A phenylalanine on a strand, next to a helix bearing both greasy and acidic side chains, marks this binding site. The target is a Burkholderiales protein containing a translation elongation factor EFG/EF2 domain, and the binder is a nanobody. Every complex here is a computer model, so structures and outcomes alike are predicted rather than measured.

Target sequence: MNQDQLLANWTLQKTSHNHYVLSTAHEVEFEFKGRYGHPSSYAFVKLRAEPAAELNFSVAVEWPEEFNAEYALRIQHTVAEAVVDGLIASPNTNPYRGCHVRLIGFRWDSIGGSEAAVARATSKAIELLREQAHWVFSDGHYRVYESSAD

Starting nanobody: QVQLVESGGGLAKPGGSLRLSCVATGTISSIHKMGWYRQAPGKDRELVAEIFRRGRINYADSVKGRFTISRDDAKNAVYLQMSDLKSEDTAVYYCNILALRQTGTTYDLYDYWGQGTRVTVSS

A model of the two together, with the target as the first chain:
Amino acid sequence: MNQDQLLANWTLQKTSHNHYVLSTAHEVEFEFKGRYGHPSSYAFVKLRAEPAAELNFSVAVEWPEEFNAEYALRIQHTVAEAVVDGLIASPNTNPYRGCHVRLIGFRWDSIGGSEAAVARATSKAIELLREQAHWVFSDGHYRVYESSAD
Amino acid sequence: QVQLVESGGGLAKPGGSLRLSCVATGTISSIHKMGWYRQAPGKDRELVAEIFRRGRINYADSVKGRFTISRDDAKNAVYLQMSDLKSEDTAVYYCNILALRQTGTTYDLYDYWGQGTRVTVSS
Repeated sequence: MNQDQLLANWTLQKTSHNHYVLSTAHEVEFEFKGRYGHPSSYAFVKLRAEPAAELNFSVAVEWPEEFNAEYALRIQHTVAEAVVDGLIASPNTNPYRGCHVRLIGFRWDSIGGSEAAVARATSKAIELLREQAHWVFSDGHYRVYESSAD
Repeated sequence: QVQLVESGGGLAKPGGSLRLSCVATGTISSIHKMGWYRQAPGKDRELVAEIFRRGRINYADSVKGRFTISRDDAKNAVYLQMSDLKSEDTAVYYCNILALRQTGTTYDLYDYWGQGTRVTVSS
């Protein structure tokens, strides 16, 4: 067995093959309403998760007109990071890699909205997804990239 | 194409110290987390330490207080300072980087692994 096969087998057995797979599509939403008039006091996100072999995230909303392209991209990235963080970064559980997650709803308040509020609302929505959806344990495989340049 | 270059393993005495380094070559956009895993002979590979883009750090209970993970974003590098080494720390240590690649409005996950560096702690 060559080195690439050994690394792939190792990964399959130890770090990447035990995971949770979503069994049926599930939608979650979270509306964060903090103190009225306070910065970082409002965010709303709605997510749809569908069964899949590998985790990805995509955006299916239009951003508020007040966002310039740079800010929209920053918010988009913030949502993606919070989604992946909540599905991958559980220190005592297997990762929830068997789904595609789409942002399908987003609301913004020009006074209370912020990147931090969006991140918080997204993290809460993902917590709900883990709790409410039906997940099946799998020792199957998901894509693994070796240290490259064979 | 991304390649992880690990260094810093070797032989240490109980109570000693080693510093592992892992540097990613090539362009990696949007690293989500970096970390170290280890595997001793006959055992399952286990998480040792991980550090997220936004700064959150997790350690395995067996290394808390003895090991410190850190990163250098300018170099796309992650380090593991190992102190107060014990024989049970003997293992092959693997670097892992999880990247979030954006294509338009879609983000895919890419896991990268190093080939491993051996750490041996013995009298």

Numbering runs sequentially along each chain, without an antibody scheme. Mutations are always in the binder, and each candidate is compared with the running best, initially the starting design.

## Positions 52, 105 and 111

True or false: Phe52Asn + Thr105Trp + Asp111Tyr strengthens binding? Phe52 rests on the target's Ala89, Thr105 pairs backbones with its Val59, and Asp111 forms a salt bridge with its Arg97.

False; predicted binding is far weaker. No reliable complex emerges, so the blame cannot be assigned.

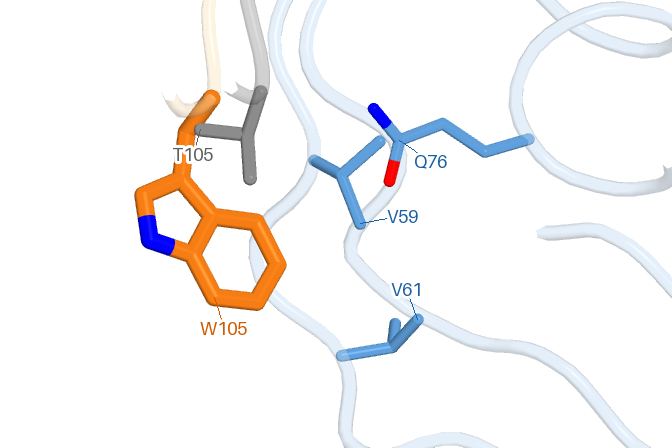
Thr105Trp near the target's Val59, Val61 and Gln76, with the old side chain gray, the new one orange and target residues blue. In every panel, a dashed line is a polar contact in that particular model; a bond that most other predictions lack is treated as absent in the text.

## Position 108

Does Asp108Pro favour binding or disfavour it? Asp108, in CDR3, hydrogen-bonds to the target's Asn56.

The model favours it, and this becomes the running best. Proline packs against Asn56 and may steady the loop. Binder residues His32 and Arg53 also gain polar links to the target's Asp85, while some others lapse.

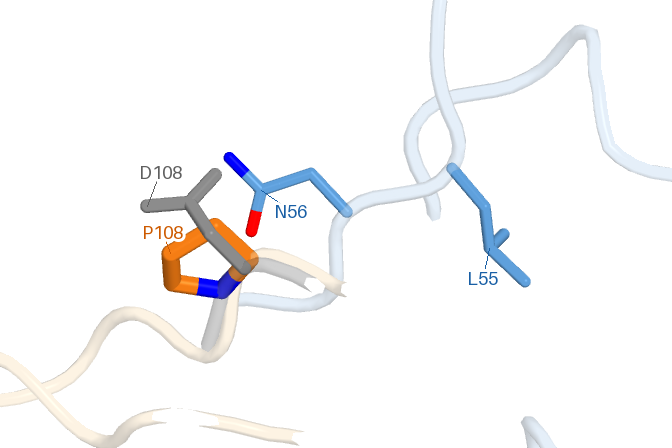
Asp108Pro beside the target's Leu55 and Asn56.

## Position 52

Could Phe52His cost the binder some grip? In the running best, this CDR2 ring lies against the target's Ile88, Ser90 and Pro91.

No, the predicted grip stays about as before. Histidine settles on the target's Ala89, suggesting that this loop accepts either ring. Phe52 stays.

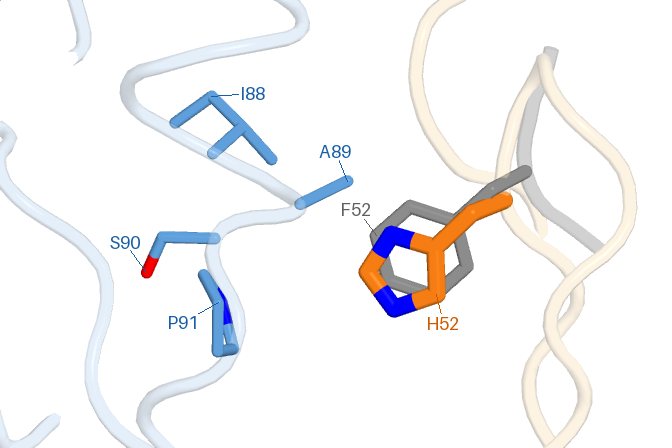
Phe52His with the target's loop from Ile88 to Pro91.

## Positions 29 and 103

True or false: Ser29Val + Thr103Ser strengthens binding? Ser29, in CDR1, grazes the target's Glu81, while Thr103 has no lasting contact.

True, predicted binding improves, and both mutations carry forward. Val29 packs on the target's His77, which also gains a hydrogen bond from the binder's Gln102. Ser103 stays clear. Valine's extra nonpolar surface plausibly helps, though it is not tested alone.

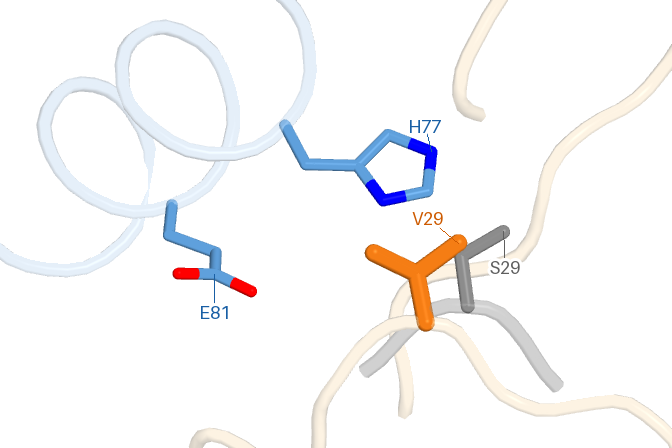
Ser29Val beside the target's His77 and Glu81.

## Positions 50, 53 and 111

Does Glu50Phe + Arg53Ile + Asp111Gly favour binding or disfavour it? Glu50 brushes the target's Pro91. Arg53 forms salt bridges with its Glu81 and Asp85, and Asp111 with its Arg97.

The prediction strongly disfavours it. Those bridges vanish, and Phe50 adds no real packing. Stripping a positive charge from the acidic helix is a likely contributor.

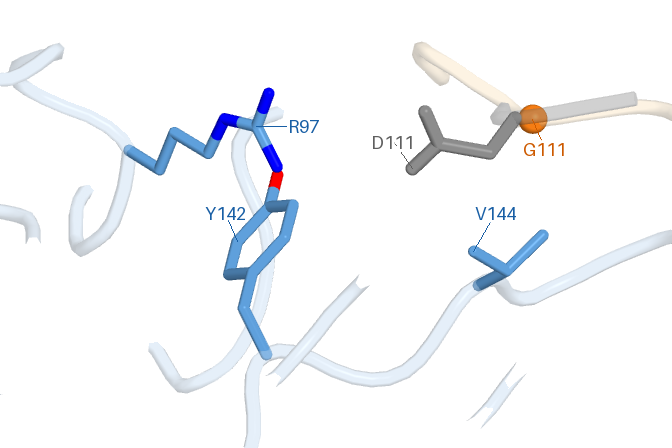
Asp111Gly near the target's Arg97, Tyr142 and Val144.

## Positions 109 and 112

Could Leu109Met + Tyr112Thr loosen the grip? Leu109 hydrogen-bonds backbone to backbone with the target's Leu55 and nestles against its Leu55, Val84 and Ile88. Tyr112 has no steady partner.

Yes, the modelled grip loosens greatly. Methionine keeps the backbone bond but loses Ile88. That seems little for such a fall, and the contacts cannot tell us whether losing Tyr112 matters.

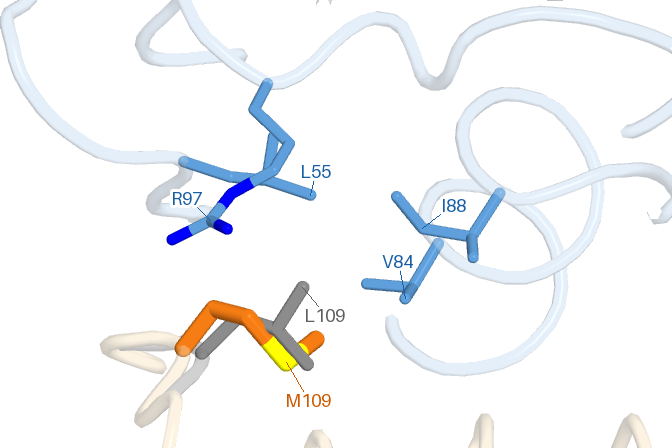
Leu109Met among the target's Leu55, Val84, Ile88 and Arg97.

## Positions 53 and 107

True or false: Arg53Gln + Tyr107Glu strengthens binding? Arg53 pairs with the target's Glu81 and Asp85. Tyr107 joins the target's strand at Phe57, packs on its Phe57, Gln76, His77 and Ala80, and hydrogen-bonds to Gln76 and His77.

False; predicted binding is far weaker, with no convincing arrangement of the chains. Neutralising the arginine and putting a charge in the ring's place could each be costly.

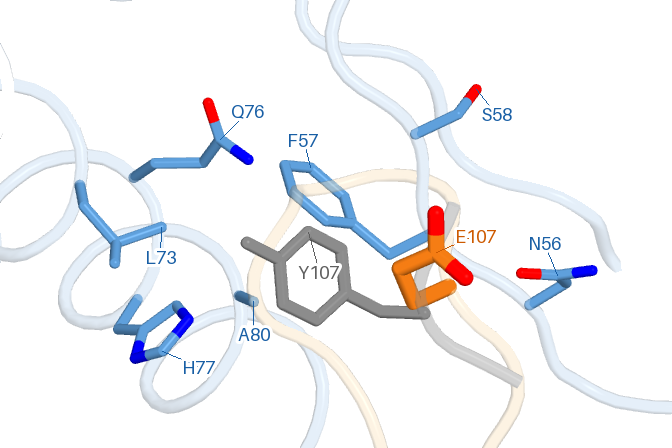
Tyr107Glu laid onto the earlier design's pose, near the target's Phe57, Gln76, His77 and Ala80.

## Positions 98, 110 and 111

Does Leu98Tyr + Tyr110Phe + Asp111Ser favour binding or disfavour it? Leu98 leans on the target's Ile88, Tyr110 skims its Arg143, and Asp111 pairs with its Arg97.

Neither, the model suggests, so the running best stands. The binder shifts, and Tyr98 reaches both Ile88 and Arg97. The lost salt bridge looks dispensable, although the new packing may be compensating.

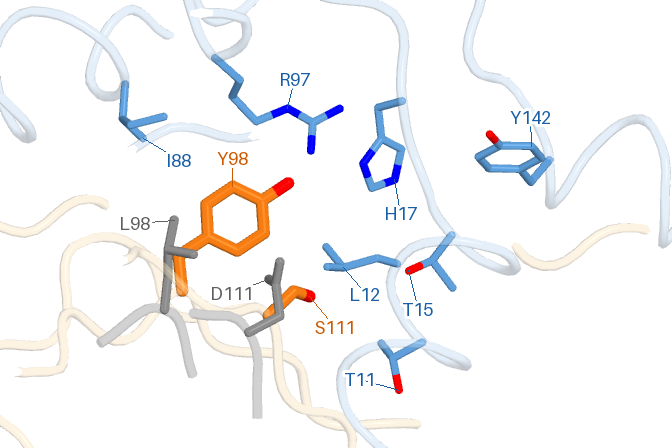
Asp111Ser and Leu98Tyr, with target residues including Leu12, Ile88 and Arg97.

## Positions 56 and 109

Could Arg56Asn + Leu109Asn cost some grip? The binder's Arg56 lies on the target's Pro91, and Leu109 sits against its Leu55, Val84 and Ile88.

Yes, the predicted grip loosens. Position 56 still reaches Pro91, but Asn109 gives up Val84 and Ile88. A polar amide probably suits this greasy patch poorly.

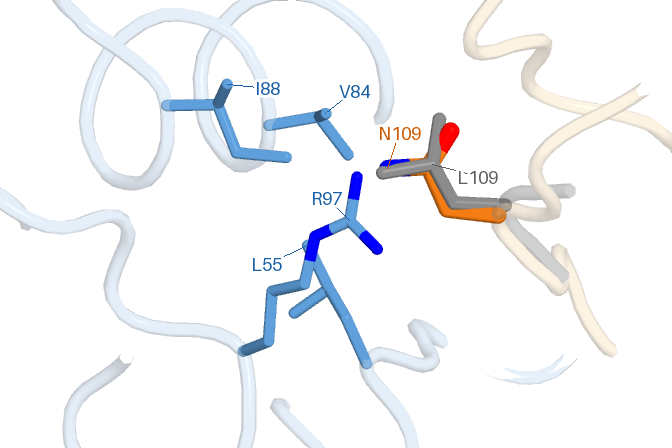
Leu109Asn with the target's Leu55, Val84, Ile88 and Arg97.

## Positions 32, 56 and 108

True or false: His32Asn + Arg56Gly + Pro108Asp strengthens binding? His32 packs on the target's Glu81 and Val84 and hydrogen-bonds to its Asp85. Arg56 touches the target's Pro91, and Pro108 only brushes its Leu55 and Asn56.

True, computed binding improves, giving a new running best. Asn32 keeps Val84 and Asp85, and adds packing on the target's Ile88 and a hydrogen bond to that residue's backbone. Gly56 hardly reaches Pro91. The restored Asp108 now forms a salt bridge with the target's Arg143, so the best choice here may depend on the rest of the design. No single mutation can claim the gain.

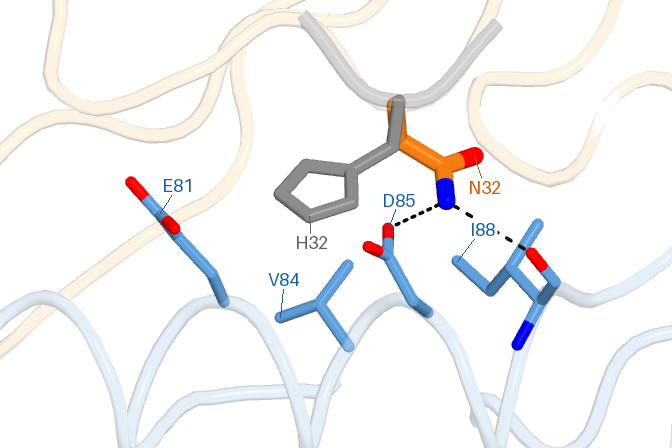
His32Asn beside the target's Glu81, Val84, Asp85 and Ile88.

## Positions 32, 56 and 107

Does Asn32Trp + Gly56Phe + Tyr107Leu favour binding or disfavour it? Asn32 hydrogen-bonds to the target's Asp85 and Ile88, Gly56 grazes its Pro91, and Tyr107 sits between its strand and helix.

The model disfavours it heavily. Trp32 loses Ile88, and Leu107 packs on the same residues as tyrosine but cannot hydrogen-bond to the target's Gln76 and His77. Phe56 adds packing on the target's Ser90 and Pro91, apparently too little to offset the losses.

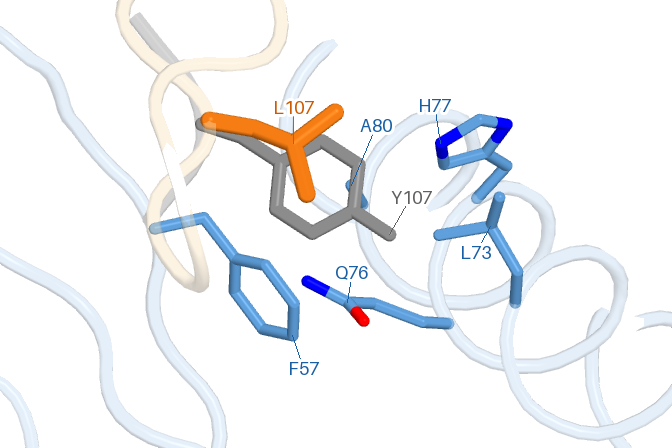
Tyr107Leu among the target's Phe57, Leu73, Gln76, His77 and Ala80.

## Positions 98, 100 and 106

Could Leu98Val + Leu100Pro + Thr106Val loosen the grip? Leu98 touches the target's Ile88, Leu100 covers its Ala80, Glu81 and Val84, and Thr106 skims its strand.

Yes, the predicted grip loosens sharply. The binder shifts, Val98 loses Ile88 and Pro100 makes no stable contact, while Val106 changes little. The shorter side chains probably fall short of the target, and proline may also distort CDR3.

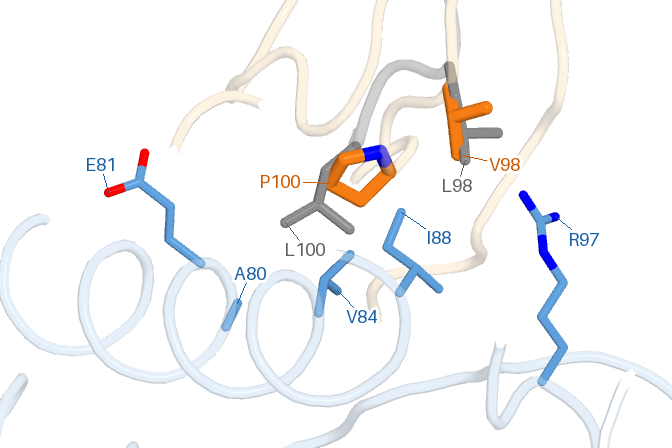
Leu100Pro and Leu98Val near the target's Ala80, Glu81, Val84, Ile88 and Arg97.

## Positions 32 and 109

True or false: Asn32Asp + Leu109Phe strengthens binding? Asn32 hydrogen-bonds to the target's Asp85 and Ile88, and Leu109 now packs on its Leu55 and Val84.

False; modelled binding is far weaker. Phe109 keeps leucine's partners, but Asp32 loses those hydrogen bonds and sets a negative charge beside Asp85. Repulsion is a likely factor.

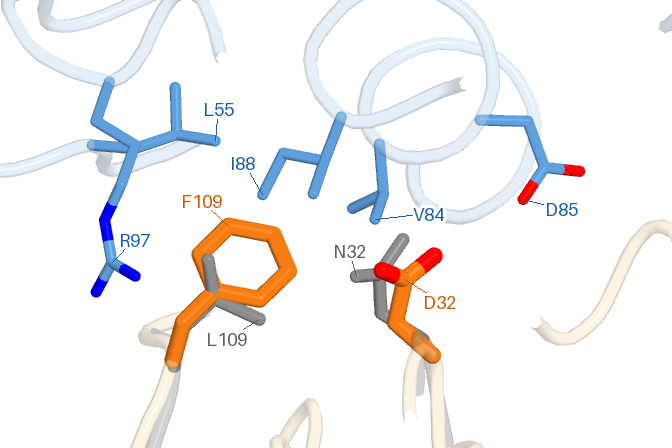
Asn32Asp and Leu109Phe with the target's Leu55, Val84, Asp85, Ile88 and Arg97.

## Positions 100 and 107

Does Leu100Gly + Tyr107His favour binding or disfavour it? Both original side chains press on the target's helix around Ala80, and Tyr107 also meets its Phe57.

The prediction is strongly against it, and no dependable complex forms. Shrinking both probably removes much of the central packing.

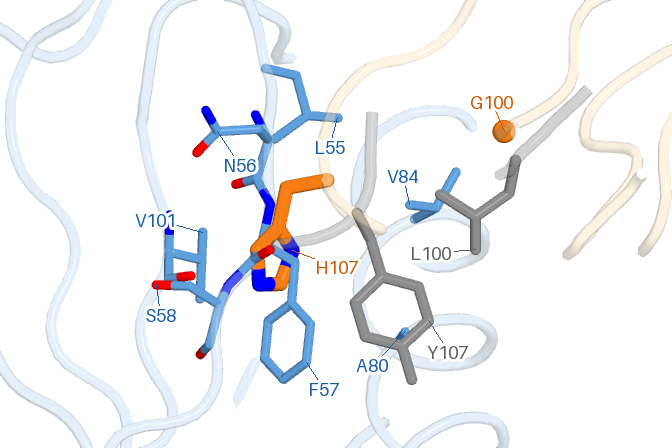
Tyr107His and Leu100Gly laid onto the earlier design's pose, near the target's Phe57, Ala80 and Val84.

## Position 109

Could Leu109Phe alone cost some grip? The leucine rests on the target's Leu55 and Val84.

Yes, the predicted grip loosens. The ring additionally reaches the target's Ile88, but the binder's Leu100 loses Val84, hinting at crowding. The drop is smaller than with Asn32Asp included, suggesting that the aspartate does harm of its own.

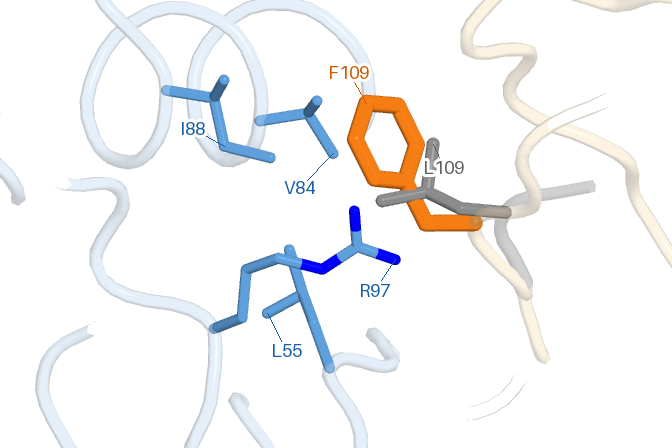
Leu109Phe among the target's Leu55, Val84, Ile88 and Arg97.

## Positions 54 and 105

True or false: Arg54Lys + Thr105Asn strengthens binding? Arg54 rests against the target's Asp85, and Thr105 pairs backbones with its Val59.

False; predicted binding is essentially unchanged, and neither mutation is kept. Lysine preserves the charge and contact, while asparagine keeps the backbone pairing and packs on Val59, which may explain the tie.

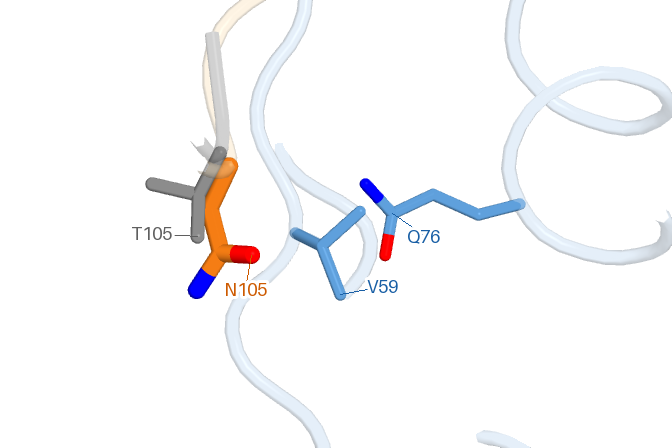
Thr105Asn beside the target's Val59 and Gln76.

## What this target wants

The best design overall is the one reached with His32Asn + Arg56Gly + Pro108Asp. It is predicted to bind far better than the start, in a confidently modelled complex. With position 108 back at aspartate, its net changes are Ser29Val + His32Asn + Arg56Gly + Thr103Ser.

Its sequence: QVQLVESGGGLAKPGGSLRLSCVATGTIVSINKMGWYRQAPGKDRELVAEIFRRGGINYADSVKGRFTISRDDAKNAVYLQMSDLKSEDTAVYYCNILALRQSGTTYDLYDYWGQGTRVTVSS

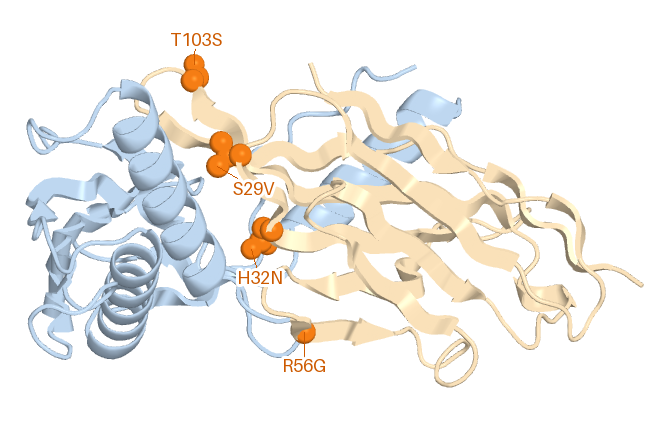
The whole final complex, with the target pale blue, the binder pale orange and side chains that differ from the start as orange spheres.

The predictions favour a CDR3 that pairs backbones with the target's strand at Phe57 and Val59. Binder position 107 appears to need tyrosine's combination of packing and hydrogen bonding, while leucines at 100 and 109 cover the patch around the target's Val84.

Facing the target's Glu81 and Asp85, the models favour arginine at binder position 53 and a compact, neutral hydrogen-bond donor at 32. Valine at 29 and aspartate at 108 round out the contacts, and positions 52, 54 and 111 tolerate some change. Much of this rests on combined mutations, but the predictions argue against an acid beside the target's Asp85, shrinking binder residues 100 or 107, and polar or bulkier replacements for Leu109.